The antibody in this tutorial covers a mixed surface on a PIN domain nuclease from Paenibacillus agaridevorans: helices that offer oily side chains, aromatic rings and several acids, plus loops between them. The target chain shown may be one domain of a longer protein.

Target sequence: MANRYYADTNVILRILTGDDEAQIQTLVTLFEREAIRLVVTSTVVTELCWILTKYYKFKQEDAGNALLALMEYSDVEFEEEGIIQKSLQEFKRSSLDFVDCYLSAKAIYSRLPVLTWDNDFRKLEAEFYKPEELL

Starting antibody, heavy-chain then light-chain variable domain: VH: DVKLQESGGGSVKLGGSLKLSCVVSGFPVRKAFMSWVRQTPEKRLELVAVIWMLINFTYYPDNVKGRFTISRDNAENTLYLQMSSLKSEDTALYYCARSEGIESGFDYWGQGTSVTVSS VL: DIQLTQSPASLAVSLGQRATISCRASQSLRGMKHYLLHWYQHKPGQPPKLLIKYASTLESGVPARFSGSGSGTDFTLNIHPVEEEDTATYYCQHSYELPPTFGGGTKLEIK

Predicted starting complex, target first:
């Protein structure tokens, strides 16, 4: 039975990229021994989207596909799984910021509208208002 | 000792299909970036598919996306390339190749298997 | 996609002299730690062989007469002294983004 750990961003990056042979070998050994299971938070997903697109130069489609593939990996689980999956699906097929995709998905799940001045929310599913509309 | 051996090449008509194999030994294929790279008759080298074996992430360049599928059989330590809707420009010598990570070069290559697409 | 332009397309070099092969990228290949440019030797009937990784790092088992240099968009493979066995086509390749792409190749002949 594997012990559960929150994963920091760099641990997940080794899994996603294979960068640093010694570190990925250690992680793979621990997975093979069923010693660890990783828990990924929404803030780590946000950071991963940024690093994959800005540092590793993934197109959004490819970054989204990499993270969706990670969600199917048996030794990794995600907090807010349904929200994250919906966010990544929107992120991969668009040019929208992951944070906006996440906020829209979370608003839908929570049945709350988004308050924003950002016109990009016209492209998202959540109900939204500008503050001036509420006066 | 790392070895990669491709097979399954041959002649096929336009629009046809072929499945290539790459048998891997000397390292566990489950934790490598594995790629198919082809050499055209004009001697150009082109990536046609990559798989990150650990998480089953796949990537295809636009000119083969939707027509080619990379897959694996970990028990047999084997990588596959399923090619369909083949075009004349797919005529090439197909290599399987390994890299250690996404920023690495291809440090091991097989001998290649030849694919000819004819009208 | 990033374009890699190699020059010359072919060259003939006398035994024992220096061969210089150039690779120019359509944009900088600077990664966080390395220039993400690699060099391969390809002899007919053999698979490509990685010679130089990260612009200047010799792959294990590669003779010291091979060297790589360059930065940004301009990279060079040098072979000195050139030996008979160096007859091959040489390719540069970037790993800066997906897809990695290759240069068009440079054919080296020994006079």
């Amino acid at each position: 039975m594997a012990n559960r750990y929150y994963a920091d961003t760099n641990v997940i990056l080794r899994i996603l990229t294979g960068d640093d042979e010694a570190q990925i070998q250690t992680l793979v050994t621990l997975f093979e021994r069923e010693a660890i299971r990783l828990v990924v938070t929404s803030t780590v997903v946000t950071e991963l989207c940024w690093i994959l697109t800005k540092y590793y130069k993934f197109k959004q489609e490819d970054a989204g596909n990499a993270l969706l593939a990670l969600m199917e990996y048996s030794d990794v689980e995600f907090e807010e799984e349904g929200i994250i999956q919906k966010s990544l699906q929107e992120f991969k097929r668009s040019s929208l910021d992951f944070v906006d995709c996440y906020l829209s998905a979370k608003a839908i799940y929570s049945r709350l509208p988004v308050l924003t001045w950002d016109n990009d929310f016209r492209k998202l599913e959540a109900e939204f208002y500008k503050p001036e509309e509420l006066l | 000792d790392v070895k990669l051996q491709e097979s399954g090449g041959g002649s096929v008509k336009l629009g046809g299909s072929l499945k290539l194999s790459c048998v891997v030994s000397g390292f566990p294929v489950r934790k490598a970036f594995m790629s198919w790279v082809r050499q055209t008759p004009e001697k150009r080298l082109e990536l046609v598919a990559v798989i990150w074996m650990l998480i089953n992430f796949t990537y295809y360049p636009d000119n083969v996306k939707g027509r080619f599928t990379i897959s694996r059989d970990n028990a047999e330590n084997t990588l596959y390339l399923q090619m369909s809707s083949l075009k004349s420009e797919d005529t090439a010598l197909y290599y399987c190749a390994r890299s250690e990570g996404i920023e690495s070069g291809f440090d091991y290559w097989g001998q290649g298997t030849s694919v000819t697409v004819s009208s | 996609d990033i374009q890699l332009t190699q020059s010359p397309a072919s060259l003939a070099v006398s035994l024992g002299q220096r061969a210089t092969i150039s690779c120019r990228a359509s944009q900088s290949l600077r990664g966080m730690k390395h220039y993400l440019l690699h060099w391969y030797q390809h002899k007919p009937g053999q698979p490509p062989k990685l010679l130089i990784k990260y612009a200047s790092t010799l792959e294990s088992g590669v003779p010291a007469r091979f060297s790589g240099s360059g930065s940004g968009t301009d990279f060079t493979l040098n072979i000195h002294p050139v030996e008979e066995e160096d007859t091959a086509t040489y390719y540069c390749q970037h790993s800066y983004e997906l897809p990695p792409t290759f240069g068009g190749g440079t054919k080296l002949e020994i006079k």

Residues are numbered sequentially along each chain, not by an antibody scheme. Structures and binding outcomes alike are computed, not measured, and may be wrong.

On the target, I15, L16, I24, V28, A66, A69 and L70 are the oily part, Y55, Y56, F58 and Y73 the aromatic part, and D19, E21, E32, E61 and D62 the acidic part. The heavy-chain does most of the covering. Its W52, L54, I55 and F57 lie on oily and aromatic ground, R30 pairs with target E32, and I102 shares a backbone hydrogen bond with target T17. The light-chain adds contacts to target Y55, K57 and F58. Two heavy-chain acids, E100 and E103, sit near target acids E21 and D19.

Each candidate is compared with the incumbent, the best design so far, and replaces it only if its predicted binding is stronger.

## Candidate 1: light-chain M32Y/K33R

Both mutations sit in the first light-chain loop, beside target Y55. What does a ring at 32, with arginine next door, do?

Result: predicted binding is weaker, and the incumbent stays. M32 makes a backbone hydrogen bond to target Y55 and rests against its side chain; Y32 does both as well. K33 only grazes Y55, and R33 adds no more than light touches to D19 and D20. These contacts do not explain the drop.

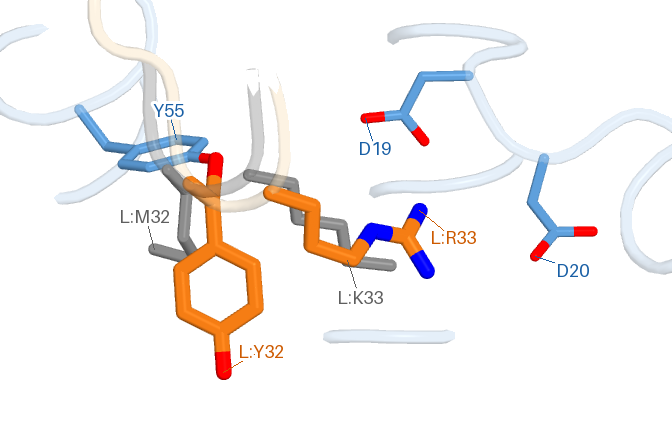
Light-chain M32Y/K33R near target D19, D20 and Y55, with the old side chains gray, the new ones orange and the target's residues blue. Throughout, dashed lines are the polar contacts of just the one model drawn; a bond that most other predictions lack is treated as absent in the text.

## Candidate 2: heavy-chain K31I/light-chain E97D

Heavy-chain 31 is in the first loop, over a target helix; light-chain 97 is in the third loop, by target K57. Can an oily side chain replace the lysine while a shorter acid replaces the glutamate?

Result: predicted binding is about the same, so the incumbent stays. K31 hydrogen-bonds to target Q25 and touches V28. I31 gives up that bond but lies on I24 and V28, a trade that may roughly balance. D97 keeps the negative charge, yet is left with only a faint contact to K57.

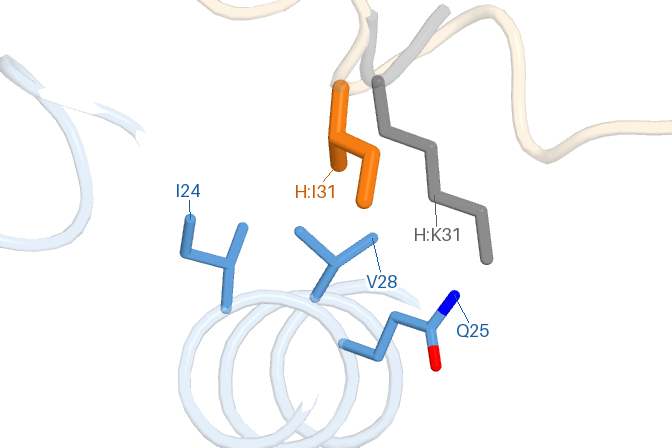
Heavy-chain K31I beside target I24, Q25 and V28.

## Candidate 3: heavy-chain A32Y/E103Q

A32 has no steady contact with the target, while E103, in the third loop, touches target Y56 with its charge close to D19. What follows from adding a ring at 32 and removing the charge at 103?

Result: predicted binding is stronger, and this pair becomes the incumbent. Q103 still rests on Y56 but no longer sets a negative charge against D19, and that relief may help. Y32 merely brushes target E21. The gain comes even though R30 loses its salt bridge to E32, and the two mutations are not tested apart.

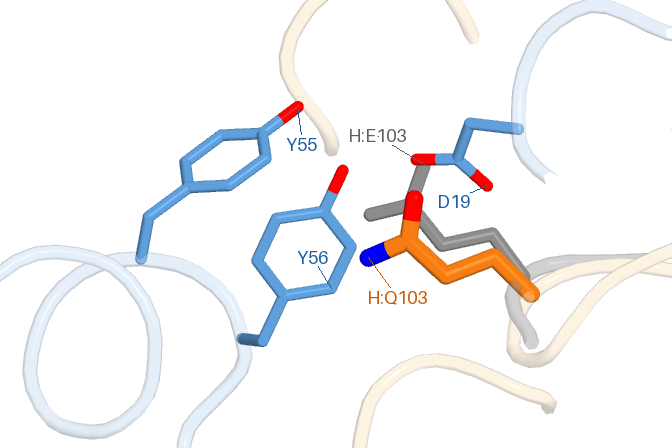
Heavy-chain E103Q near target D19, Y55 and Y56.

## Candidate 4: heavy-chain F57L/G101T

F57, in the second loop, lies against target F58, N65 and A66. G101, in the third, lightly meets T17 and G18. Will a smaller oily residue and a bulkier loop residue serve here?

Result: much weaker predicted binding; the incumbent stays. The model cannot place either new side chain reliably, so there are no new contacts to compare. Leucine lacks phenylalanine's ring and may fill the site less well, but G101T could equally be responsible.

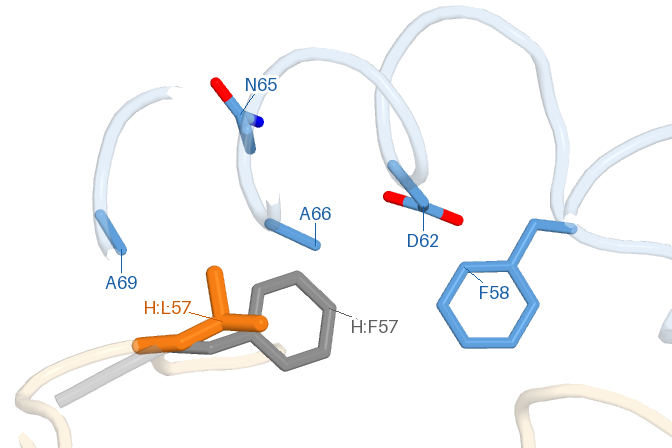
Heavy-chain F57L near target F58, D62, N65, A66 and A69.

## Candidate 5: heavy-chain R30K/Y59F

In the incumbent, R30 hydrogen-bonds to target Y73, and Y59 rests on D62. How much do the arginine head and the tyrosine hydroxyl matter?

Result: there is no real change in predicted binding, and the incumbent stays. K30 finds no steady partner on the target, while F59 keeps the contact with D62. The hydroxyl at 59 therefore seems dispensable in this pairing.

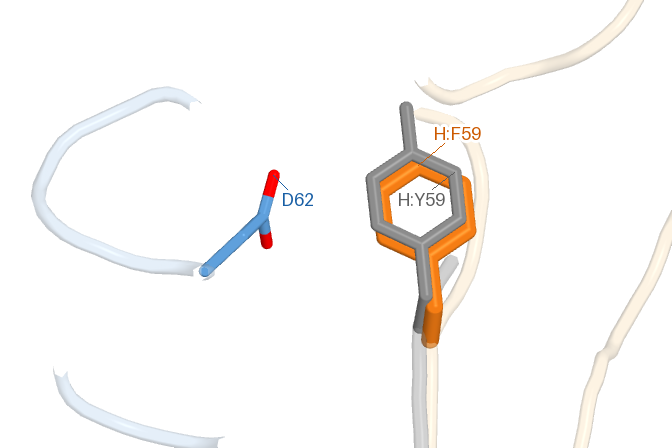
Heavy-chain Y59F beside target D62.

## Candidate 6: heavy-chain I55M/light-chain Y96H

Heavy-chain I55 touches target Y73; light-chain Y96 lies on K57. Does a longer, more flexible oily chain, paired with a smaller ring, alter the balance?

Result: predicted binding comes out level, leaving the incumbent in place. M55 exchanges Y73 for L16, A69 and L70, and H96 stays on K57. Nearby, W52 moves off I15 towards L16 and F58. One oily contact replaces another, which may be why little changes.

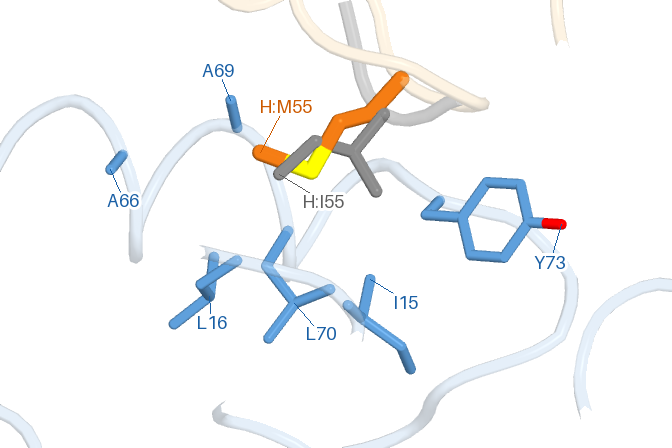
Heavy-chain I55M near target I15, L16, A66, A69, L70 and Y73.

## Candidate 7: heavy-chain Q103Y/light-chain M32I

Q103 rests on target Y56, and light-chain M32 on the neighboring Y55. What do a large ring at one position and a branched oily residue at the other bring?

Result: the prediction is weaker binding, and the incumbent stays. Y103 still meets Y56, and I32 now meets Y56 instead of Y55. Heavy-chain I102, however, loses its own contact with Y56. The bulk of tyrosine may crowd this spot, though the pair leaves that unproven.

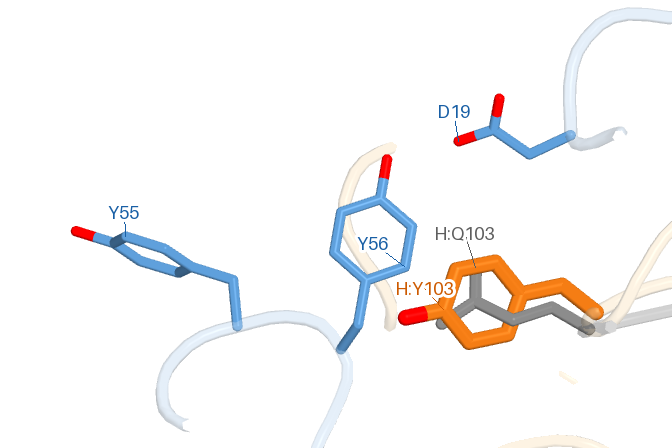
Heavy-chain Q103Y near target D19, Y55 and Y56.

## Candidate 8: heavy-chain F57V/I102L

F57 again touches target F58, N65 and A66. I102 shares its backbone hydrogen bond with T17 and lies on T17, Y56 and F58. Can valine and leucine stand in for them?

Result: predicted binding is weaker, so the incumbent is kept. V57 holds on to A66 alone. L102 keeps the backbone bond and its contacts with T17 and F58 but loses Y56. Valine is much smaller than phenylalanine and probably leaves the site underfilled, although I102L may share the cost.

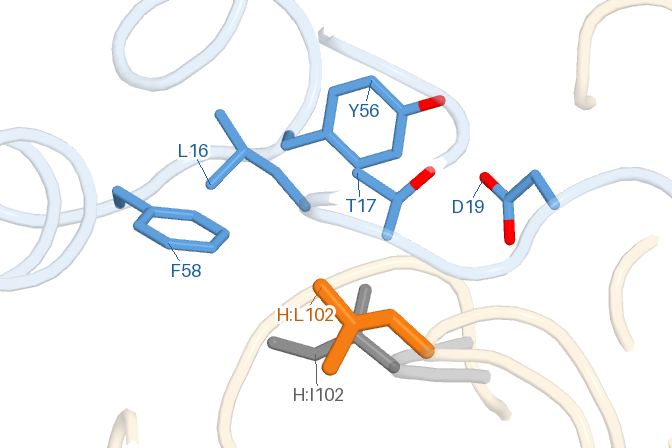
Heavy-chain I102L near target L16, T17, D19, Y56 and F58.

## Candidate 9: heavy-chain I102V/light-chain M32I

Here heavy-chain 102 is trimmed slightly but stays branched, and light-chain 32 becomes isoleucine. Do these small oily swaps register?

Result: hardly at all; predicted binding is about the same and the incumbent stays. V102 retains the backbone bond to T17 and the contacts with T17, Y56 and F58. I32 remains on Y55. The side chains are similar in size and character, which fits the flat outcome.

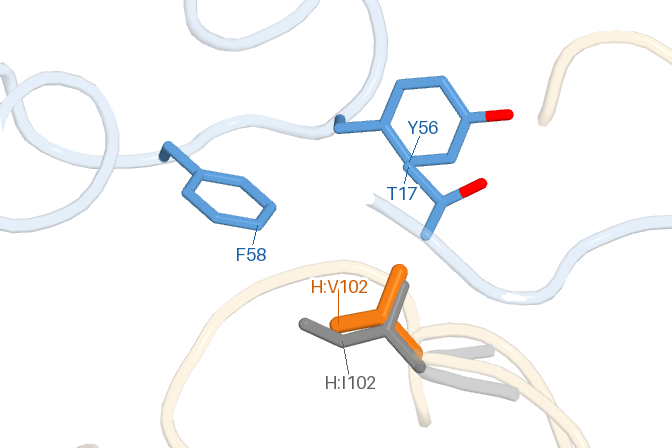
Heavy-chain I102V near target T17, Y56 and F58.

## Candidate 10: heavy-chain Y32K/light-chain M32I

Y32 in the heavy-chain only skims target E21, and light-chain M32 lies on Y55. What if the first becomes a lysine and the second an isoleucine?

Result: predicted binding is stronger, and this candidate is the new incumbent. K32 forms a salt bridge with E21, and I32 touches both Y55 and Y56. R30 and K31 now each pair with E32 as well, while W52 loses I15. A positive charge facing target acids is a likely benefit, but the pair does not isolate it.

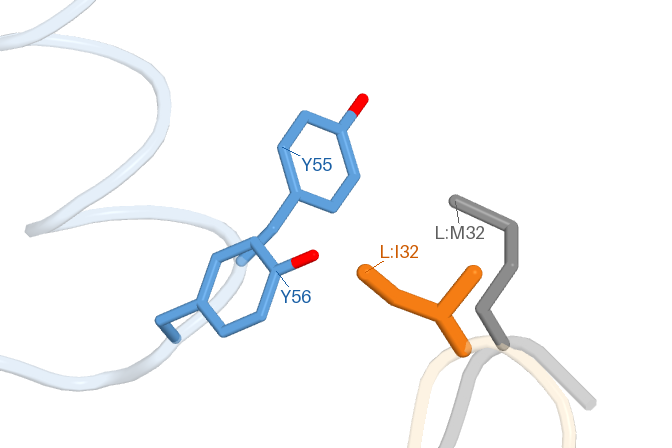
Light-chain M32I near target Y55 and Y56.

## Candidate 11: heavy-chain F57Q/Y59M

F57 now lies on target D62, N65 and A66, with Y59 also on D62. Can this corner do without its two rings?

Result: predicted binding is much weaker, and the incumbent stays. Q57 still reaches N65 and A66 and adds A69, but leaves D62; M59 keeps D62. K65 even regains a salt bridge to E61, while K31 loses its own to E32. Contacts alone do not account for so large a fall; losing both aromatic rings may be part of it.

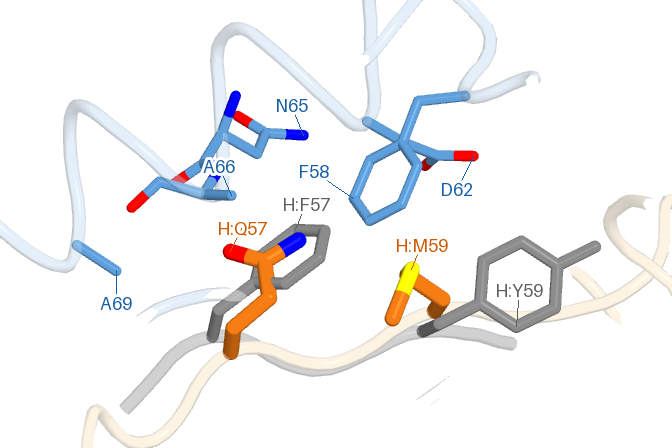
Heavy-chain F57Q/Y59M near target F58, D62, N65, A66 and A69.

## Candidate 12: heavy-chain R30F/L54V

R30 holds a salt bridge to target E32, and L54 lies on target V28, F31 and Y73. What happens with a neutral ring at 30 and a shorter side chain at 54?

Result: the incumbent stays, because predicted binding becomes much weaker. F30 still lies against E32 but cannot pair with its charge. V54 keeps Y73 and loses V28 and F31. Lost charge pairing and lost oily contact both plausibly contribute, in unknown shares.

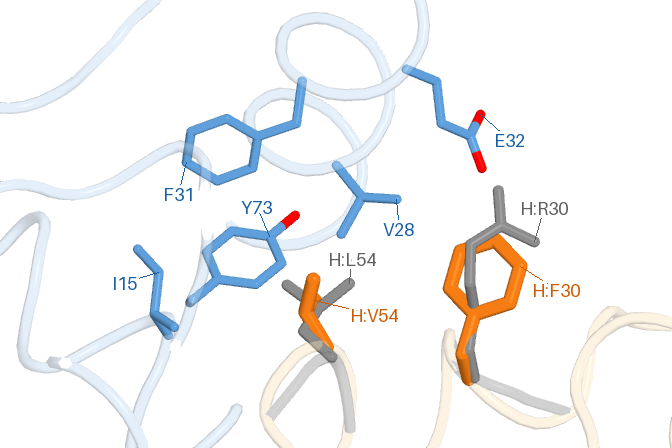
Heavy-chain R30F/L54V near target I15, V28, F31, E32 and Y73.

## Candidate 13: heavy-chain E100L/Q103E

E100 touches target E21 despite their like charges, and Q103 rests on Y56. What is the effect of removing one acid and restoring the other?

Result: weaker predicted binding, with the incumbent retained. L100 stays on E21 without the charge. E103 keeps Y56 and gains a backbone hydrogen bond to D19, but its negative side chain is again near that acid. This repulsion may outweigh the added bond; the part played by E100L is unclear.

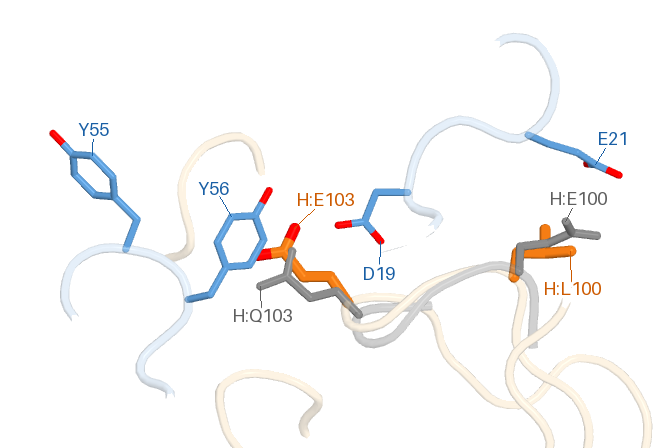
Heavy-chain E100L/Q103E near target D19, E21, Y55 and Y56.

## Candidate 14: heavy-chain K31H/light-chain I32W

K31 pairs with target E32 and touches V28; light-chain I32 spans Y55 and Y56. Do two ring-bearing side chains suit these places?

Result: they leave predicted binding weaker, and the incumbent stays. H31 hydrogen-bonds to E21 and lies on I24 and V28 but gives up the E32 salt bridge. W32 keeps Y55 and loses Y56. Histidine is less dependably charged than lysine, which may matter, though either mutation could be at fault.

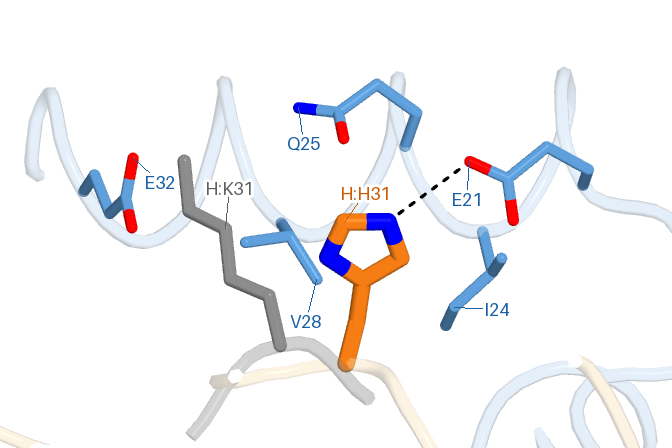
Heavy-chain K31H near target E21, I24, Q25, V28 and E32.

## Candidate 15: heavy-chain R30K/Q103E

R30 is again paired with target E32, and Q103 lies on Y56. How does the design respond to a different positive residue at 30 and an acid at 103?

Result: predicted binding is weaker, and the incumbent holds. K30 preserves the salt bridge to E32. E103 repeats its earlier pattern: contact with Y56, a backbone hydrogen bond to D19, and like charge beside it. That repulsion is the likelier problem, but K31 also loses its pairing with E32.

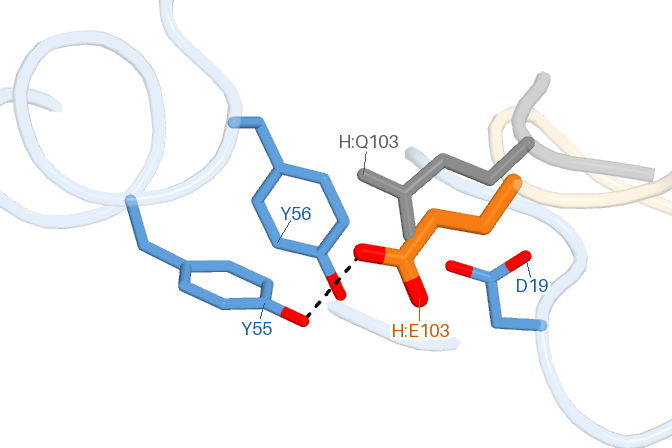
Heavy-chain Q103E near target D19, Y55 and Y56.

## Candidate 16: heavy-chain K31N/M53R

K31 pairs with target E32 and touches V28, while M53, in the second loop, lies on I24. What comes of a neutral polar residue at 31 and a positive one at 53?

Result: predicted binding is stronger, and the pair is carried forward. N31 gives up E32 but hydrogen-bonds to Q25 and keeps V28. R53 stays on I24 and adds a salt bridge to E21. The new charge pairing may help, though the two mutations arrive together.

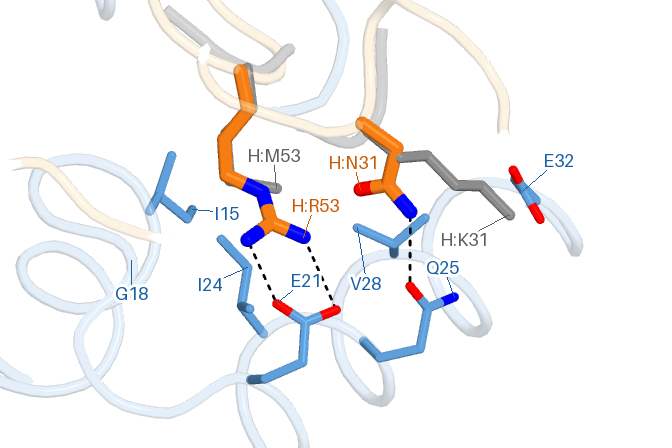
Heavy-chain K31N/M53R near target I15, G18, E21, I24, Q25, V28 and E32.

## What this target wants from a binder

This last incumbent is the best design overall, with predicted binding much stronger than the start. It carries heavy-chain K31N, A32K, M53R and E103Q, and light-chain M32I.

Final antibody, heavy-chain then light-chain: VH: DVKLQESGGGSVKLGGSLKLSCVVSGFPVRNKFMSWVRQTPEKRLELVAVIWRLINFTYYPDNVKGRFTISRDNAENTLYLQMSSLKSEDTALYYCARSEGIQSGFDYWGQGTSVTVSS VL: DIQLTQSPASLAVSLGQRATISCRASQSLRGIKHYLLHWYQHKPGQPPKLLIKYASTLESGVPARFSGSGSGTDFTLNIHPVEEEDTATYYCQHSYELPPTFGGGTKLEIK

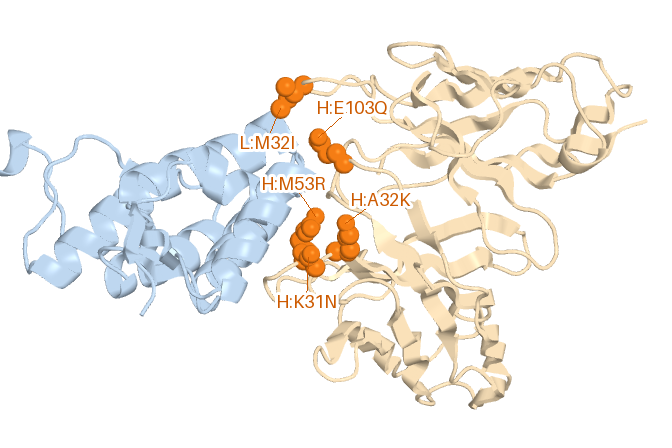
The whole final complex, with the target pale blue, the antibody pale orange and the side chains that differ from the start shown as orange spheres.

The predictions favor positive side chains facing the target's acids. In the final model, heavy-chain K32 and R53 both pair with E21, and R30 pairs with E32. Lysine at 30 is level in one pair and weaker in another, while phenylalanine there belongs to a much weaker pair. Position 31 is more forgiving: asparagine appears in a stronger design, isoleucine in a level one and histidine in a weaker one.

They also favor a large aromatic residue at heavy-chain 57, over D62, N65 and A66. Leucine, valine and glutamine there all come with losses, though always beside a second mutation. At 59, phenylalanine serves about as well as tyrosine. Leucine at 54 looks worth keeping, and 55 accepts isoleucine or methionine. At 102, isoleucine and valine keep the contacts with T17, Y56 and F58, whereas leucine loses Y56.

Near D19, the predictions favor a neutral glutamine at heavy-chain 103. Glutamate there is on the losing side of every comparison, and tyrosine also accompanies a loss. Light-chain 32 appears to suit a modest oily residue against Y55 and Y56; tyrosine and tryptophan come only with weaker predictions. Since every candidate changes two positions, single mutations would be the natural next test.